The target is ribosome-recycling factor from Katanobacteria, a protein that helps release ribosomes after translation. Its site lies along neighboring helices, where hydrophobic patches sit among charged side chains, and the binder is a nanobody. All structures and binding outcomes here are computational estimates, and none has been measured.

Target sequence: MQVNDLSQKLALSLEYFISELTKIRTGRASSILVENIEVAAYGSKMKIKELGSISVPEPQVILISPWDKSLLSEIDKALRESTLGVNPITGSDTVKVVIPSLTEERRKEMVKVVSTKLEECRNSVRNIRQDAMKEIDKAFADKEIGEDEKFSSKDKVEEVVKDFSHRADETAEKKKDDILRV

Starting nanobody, numbered sequentially along its chain: DVQLVESGGGLVQPGGSLRLSCAASGFSLFLYAMGWFRQAPGKEREFIGAINPSGSKTYYAVSEKGRFTISRDNSKNTLYLQMNSLRPEDTAVYYCAAASLIGDDLTGEGGYAYWGQGTLVTVSS

Modelled complex:
């Protein structure tokens, strides 16, 4: 096994792990929650993203700044009638939406899901490590490498796997902190 | 100690090419998405492009499409930026950066945990 193959397999495992964590909702504001809501505008139905800018100035806050201020009340109405369950706050130039926080119980459930995904990642890495170690042992047995090279190759595998494990743990911890942040 | 060091900058004529390198020490580059940024005199740092940990996907700023290519060699712990058809407005300090993680916008500076000190590229007659 070449170290390049090991690093590539680990990089792919990390990418998969990150993609799985990204699917776990934090219960925070995102422009996606409102951008496709239809508003009665100009004699038609138009999506909020077509009517103004959408920003997320704070974790639980969506701020909608319409290009045309006359639309503020129609945007407010559409948001109240949506499935979001929100009571928007309409100012002179903007509509502010506060997204309800997840319950403590729900946050704990999500943290447990993160831990499950981390364990799946650890299992995948364990298999990758085992395959690399078997390939090194085979190369030694086939006399393609000597005893010193066998041990140095195994040490390199352990070093790379340790680096991966630290990165995976760090990634999971950041996600859990993000979920638990009130 | 975690360190990123850019190299390959210098003076080049308009229309010329440069290849920048970004060498990592103290950590394994393959565990990070990587980005390239630049900062022209008197301007804010701007995003050039990014590459995922395996190197299988790249993303470029619209203004740079077709001229710049990001690649990585994880076995050498090195990231590259190939710049072609250089123009005077490409004059800047170029930075590589390693992405933080989860939920970060790779097009903004806030998505990156580790930064190099930069290498100067000057495009002039």
């Amino acid at each position: 096994m070449q170290v390049n193959d090991l690093s590539q397999k680990l990089a792919l495992s990390l990418e998969y792990f990150i993609s799985e964590l990204t699917k776990i909702r934090t219960g925070r504001a995102s422009s996606i929650l409102v951008e496709n809501i239809e508003v009665a505008a100009y004699g038609s139905k138009m999506k909020i993203k077509e009517l103004g800018s959408i920003s997320v100035p704070e974790p639980q806050v969506i701020l909608i700044s319409p290009w045309d201020k006359s639309l503020l009340s129609e945007i407010d109405k559409a948001l109240r009638e949506s499935t979001l369950g929100v009571n928007p706050i309409t100012g002179s130039d903007t509509v502010k939406v506060v997204i309800p926080s997840l319950t403590e119980e729900r946050r704990k459930e999500m943290v447990k899901v993160v831990s499950t995904k981390l364990e799946e990642c650890r299992n995948s890495v364990r298999n990758i490590r085992q395959d690399a170690m078997k390939e090194i042992d085979k190369a030694f047995a086939d006399k393609e490498i000597g005893e010193d090279e066998k041990f140095s190759s195994k040490d390199k595998v352990e070093e790379v796997v340790k680096d991966f494990s630290h990165r995976a743990d760090e990634t999971a911890e950041k996600k859990k902190d993000d979920i638990l942040r009130v | 100690d975690v360190q990123l060091v850019e190299s390959g900058g210098g003076l080049v004529q308009p229309g010329g090419s440069l290849r920048l390198s970004c060498a990592a020490s103290g950590f394994s580059l393959f565990l990070y998405a990587m980005g390239w940024f630049r900062q022209a005199p008197g301007k804010e740092r701007e995003f050039i492009g990014a590459i995922n940990p395996s190197g299988s996907k790249t993303y470029y700023a619209v203004s740079e499409k077709g001229r710049f290519t990001i690649s990585r060699d994880n076995s050498k712990n090195t990231l590259y930026l190939q710049m072609n058809s250089l123009r005077p407005e490409d004059t800047a300090v170029y930075y590589c950066a390693a992405a933080s993680l989860i939920g970060d916008d790779l097009t903004g500076e806030g998505g990156y945990a580790y930064w190099g000190q930069g290498t100067l590229v000057t495009v002039s007659s």

Is binding enhanced by N52P, L101P and I102S together? The binder's N52, in CDR2, hydrogen-bonds to target E15, while in CDR3, L101 rests on target R167 and T171, and I102 on I18, L21 and T171. No, predicted binding is greatly diminished, and no reliable pose emerges. Losing hydrophobic contact may contribute, but the edits cannot be separated.

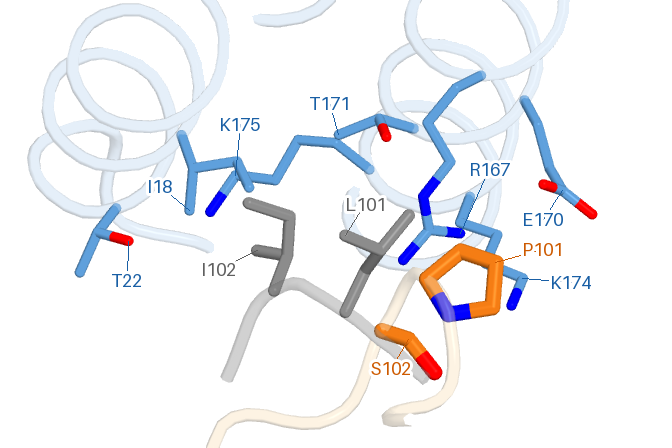
L101P and I102S on the earlier pose near target I18, R167 and T171, with old side chains gray, new ones orange and target residues blue. The close-ups each come from a single predicted structure, whose polar contacts are dashed; the description keeps to bonds found in a majority of the models.

Does affinity improve with L31H, N52P and S54Y? In CDR1, L31 lies against target L14, D163, F164 and R167; S54 touches target L12 and, like N52, hydrogen-bonds to E15. No, predicted affinity drops sharply, with no convincing placement. This variant shares N52P with the previous one, though neither isolates it.

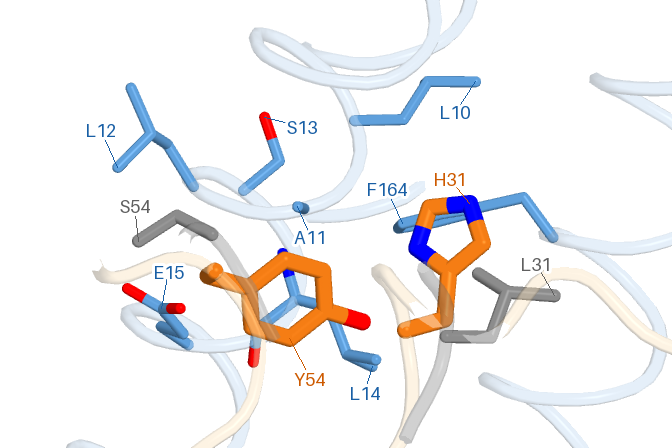
L31H and S54Y on the earlier pose, near target L12, L14, E15 and F164.

Does N52D alone, turning the amide bonded to target E15 into an acid, help or harm? It harms predicted binding badly and leaves the pose uncertain. Repulsion between neighboring carboxylates is the likely cause.

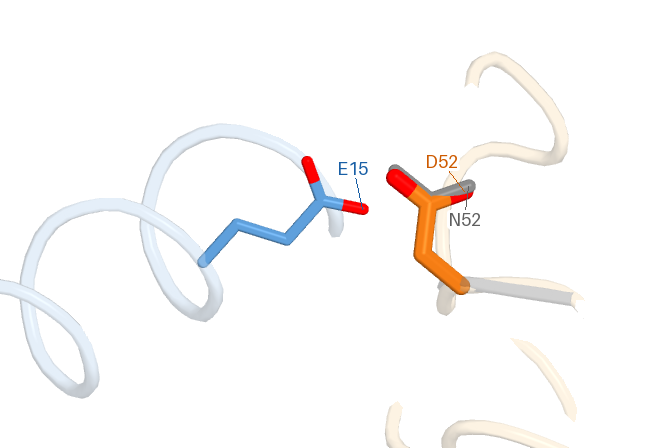
N52D on the earlier pose, beside target E15.

Would F30L, S54D and S100T tighten or loosen the grip? F30 nestles among target S7, L10, A11 and V160, S54 bonds to E15, and the backbone of S100 bonds to R167. They loosen the modelled grip greatly, and no dependable pose remains. Another acid beside target E15 is one suspect, the lost aromatic ring another.

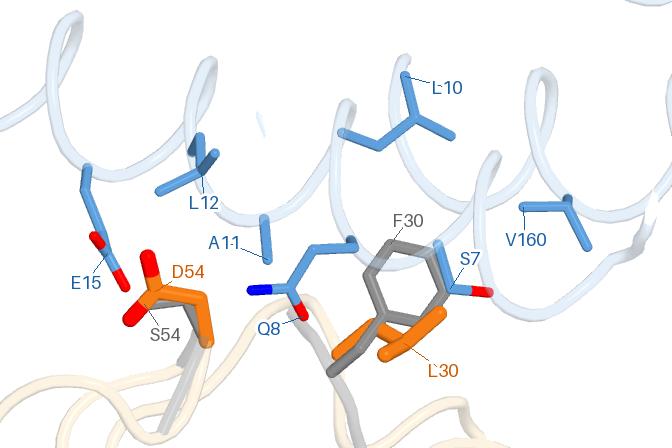
F30L and S54D on the earlier pose, near target L10, A11, E15 and V160.

Is binding enhanced by N52Y, which puts a ring in place of the amide bonded to target E15? Yes, predicted binding is enhanced, and this variant becomes the best design so far. Y52 leans on E15 without the hydrogen bond, while the binder's S56 gains one to it. Sharing the work between these positions may suit the glutamate better.

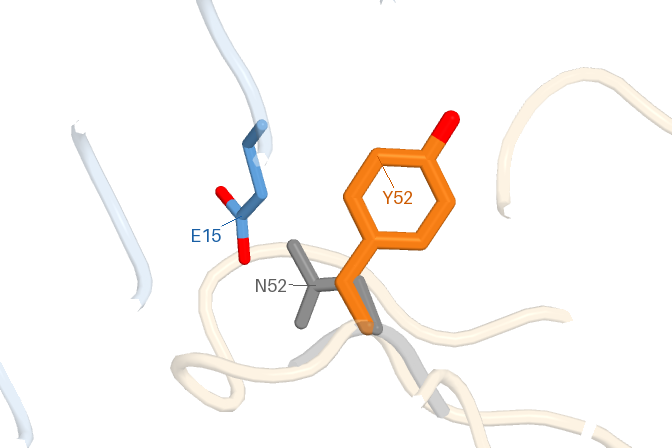
N52Y beside target E15.

Can L31Q improve affinity, where leucine touches target D163, F164 and R167 and bonds to R167 through its backbone? No, computed affinity falls steeply, and the pose is unresolved. A polar amide probably makes a poor substitute for leucine against F164.

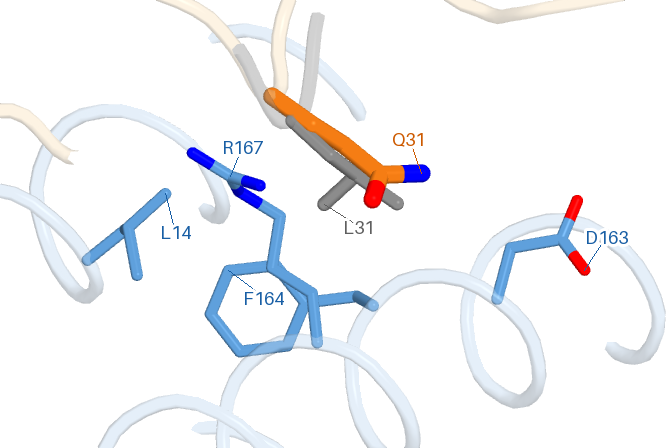
L31Q among target L14, D163, F164 and R167.

Do L101P and A113E in CDR3 help or harm, given that L101 now touches target K174 and A113 has no stable contact? They help in the prediction, and both are kept. P101 lies against target R167, E170, T171 and K174, and E113 forms a salt bridge with R167 despite nearby E170. The binder's A99 backbone also bonds to R167, and I102 reaches target K174 and K175. Proline may brace the loop while glutamate anchors it, but their shares are not separated here.

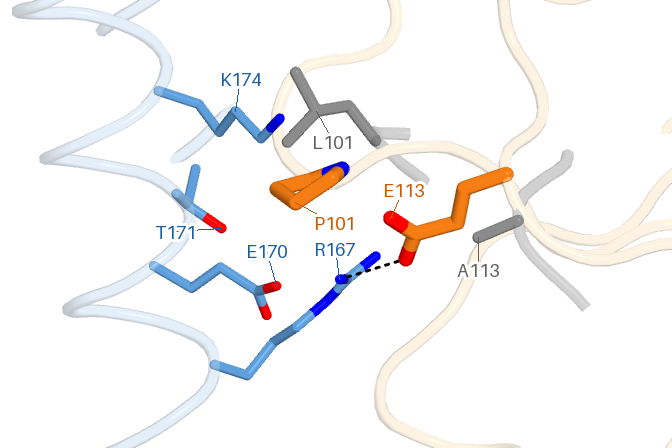
L101P and A113E with target R167, E170, T171 and K174.

Would Y32Q, S54V and D105Y tighten or loosen the hold? Y32 rests on target R167, S54 bonds to target Q8 and E15 and touches A11 and L12, and D105 sits near the like charge of target E35. The predicted hold loosens drastically, with no trustworthy pose. Losing the ring at 32 or the hydroxyl at 54 could explain it.

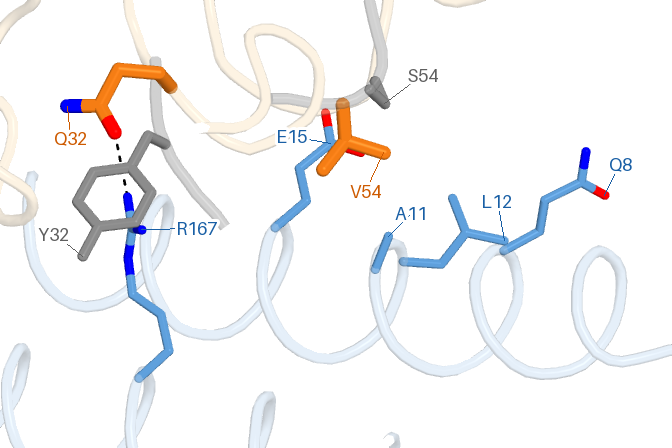
S54V and Y32Q with target Q8, A11, L12, E15 and R167.

Is binding enhanced by S28Y, Y52S and D104E? In CDR1, S28 hydrogen-bonds to target D163; Y52 leans on target E15, and D104 grazes target I32. Yes, modelled binding is enhanced, and all three edits carry forward. Y28 hydrogen-bonds to target K156 and E159 and lies across them, V160 and D163. S52 bonds to E15, while E104 sits near the like charge of target D178. The tyrosine's broad contact seems the likeliest benefit.

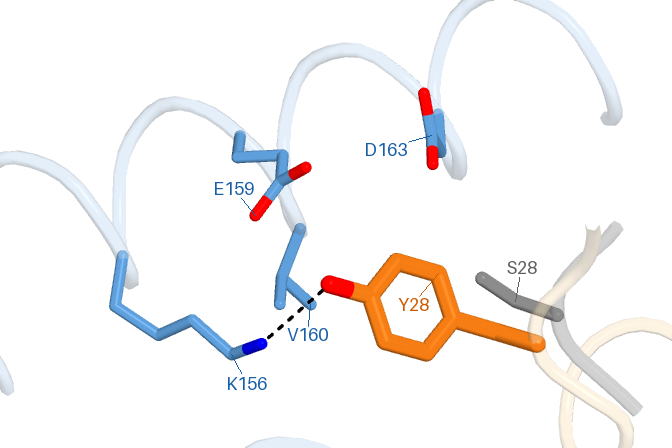
S28Y with target K156, E159, V160 and D163.

Could you tell whether E113W improves affinity, replacing the acid paired with target R167? No, expected affinity drops heavily. W113 only brushes target R167 and E170, which suggests that bulk cannot stand in for the salt bridge.

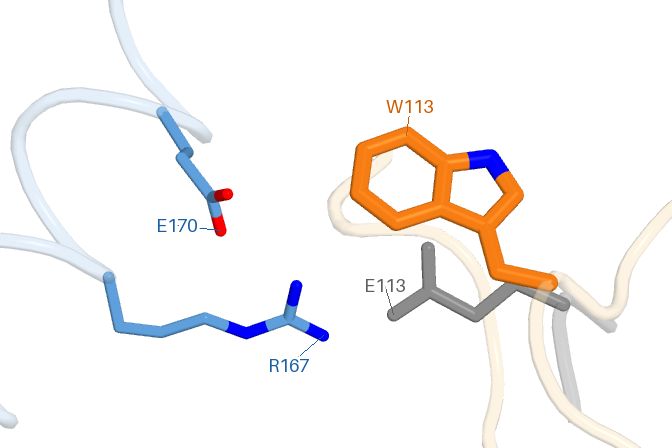
E113W near target R167 and E170.

Does Y28T help or harm, removing the ring that spans target K156, E159, V160 and D163? It harms predicted binding. T28 offers only a hydrogen bond to D163, although the binder's L31 gains contact with target L14. This single edit supports the idea that tyrosine's reach matters.

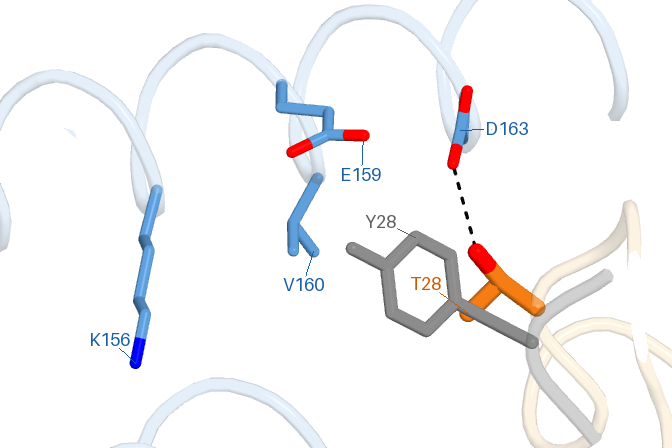
Y28T with target K156, E159, V160 and D163.

Would Y28T tighten or loosen the grip when joined by P101S and E104D? Besides that same ring, this replaces the proline against target R167, E170 and T171 and shortens the acid near D178. The computed grip loosens greatly. T28 again bonds to D163, S101 touches only target K174, and D104 has no lasting partner. The binder's E113 loses its salt bridge, and S52 and I102 lose some packing, hinting that proline helps organize more than its own contacts.

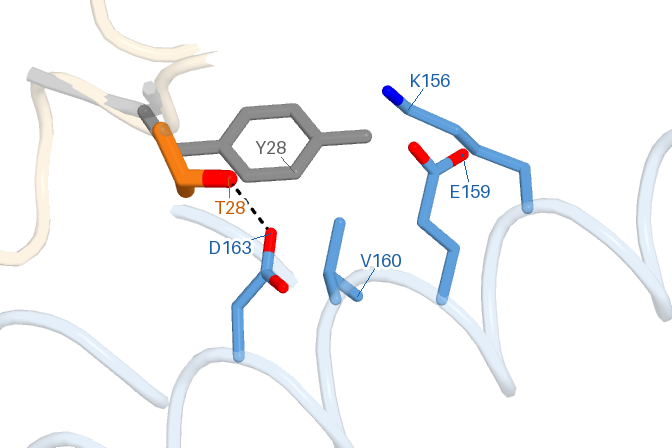
Y28T beside target K156, E159, V160 and D163.

Is binding enhanced by S100E, at a CDR3 serine that now only skims target R167? No, predicted binding is diminished. E100 gains salt bridges to target R167 and K174 but approaches E170, and the binder's L31 and A99 lose their backbone bonds to R167. Those costs apparently outweigh the new pairings, even with an added bond from binder Y32 to R167.

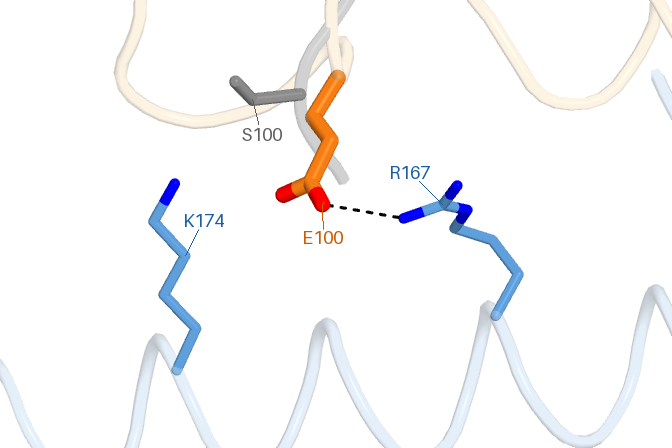
S100E with target R167 and K174.

Does affinity improve with Y28R, which puts a positive charge where tyrosine meets target K156, E159, V160 and D163? No, modelled affinity drops sharply. R28 forms salt bridges with E159 and D163, but the ring's packing is gone, and binder P101 loses contact with target E170. Covering this patch seems to matter more than matching its acids.

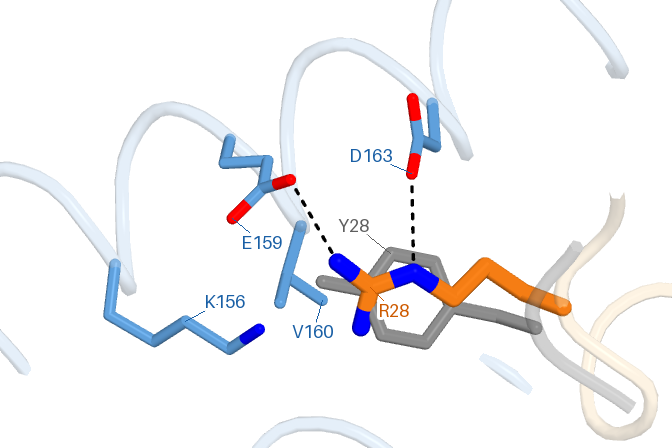
Y28R with target K156, E159, V160 and D163.

Does P101D help or harm, where proline sits against target R167, E170 and T171? It harms predicted binding severely. The pose shifts, D101 scarcely meets the target, and binder I102 loses its packing against target L21, T171 and K174. The loop may miss proline's rigidity, and an acid may be unwelcome near E170.

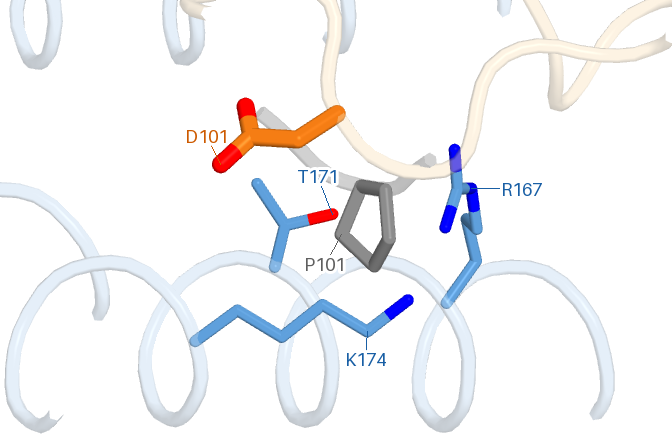
P101D near target R167, T171 and K174, with the old binder laid onto the new pose.

Would Y32A and P53G tighten or loosen the hold, trimming side chains that rest on target R167 and E15 respectively? They loosen the predicted hold. A32 hardly reaches R167, and although G53 bonds to E15 through its backbone, binder S56 loses its bond there and S52 its packing. New contacts from binder F27 and P101 apparently fail to compensate.

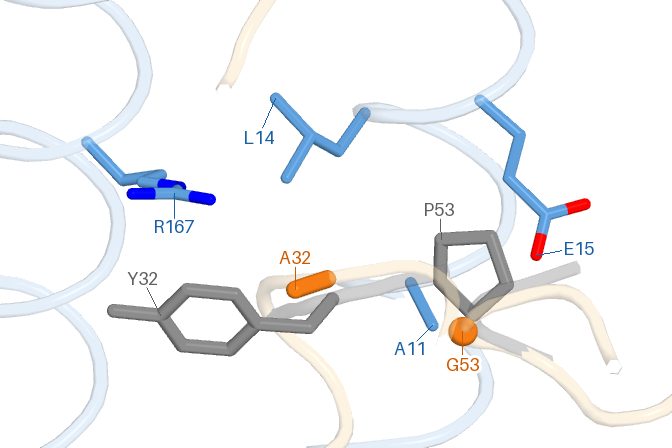
P53G and Y32A with target A11, L14, E15 and R167.

Is binding enhanced by S52G, removing a side chain that touches and hydrogen-bonds to target E15? No, predicted binding is essentially unaltered, and serine stays. G52 makes little contact with E15, so neighboring binder residues may be enough to hold it.

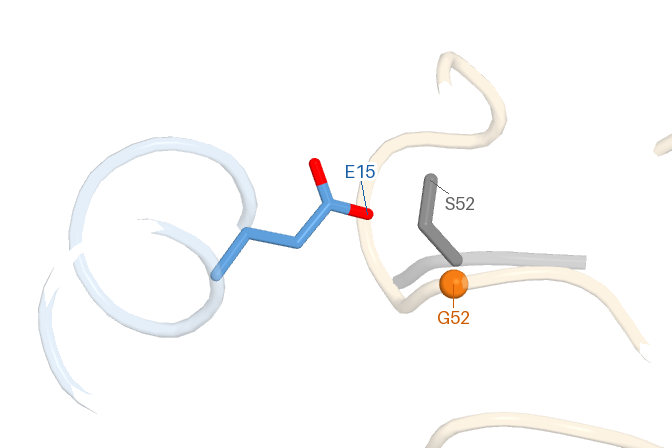
S52G beside target E15.

The best design overall carries S28Y, N52S, L101P, D104E and A113E. It has a confidently modelled interface and is predicted to bind far better than the start.

Final sequence: DVQLVESGGGLVQPGGSLRLSCAASGFYLFLYAMGWFRQAPGKEREFIGAISPSGSKTYYAVSEKGRFTISRDNSKNTLYLQMNSLRPEDTAVYYCAAASPIGEDLTGEGGYEYWGQGTLVTVSS

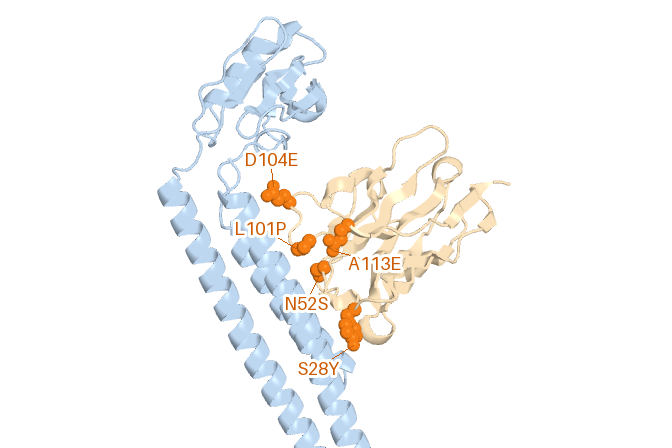
The final complex, with the target pale blue, the binder pale orange and side chains that differ from the start as orange spheres.

The predictions favor a binder with aromatic and hydrophobic side chains in CDR1: tyrosine at 28 across target K156, E159, V160 and D163, and leucine at 31 against F164. F30 and Y32 also look worth keeping, though they change only alongside other edits. In CDR2, they favor neutral hydrogen-bond donors around target E15, such as S54 and S56, with some freedom of size at 52. In CDR3, they favor proline at 101, glutamate at 113 to pair with target R167, and probably a hydrophobic residue at 102 against target I18 and L21.

They argue against acids at binder positions 52, 100 and 101, a polar replacement at 31, and trading the ring at 28 for threonine or arginine. On this target, a new salt bridge is not expected to pay when it displaces broad packing or the backbone bonds to R167.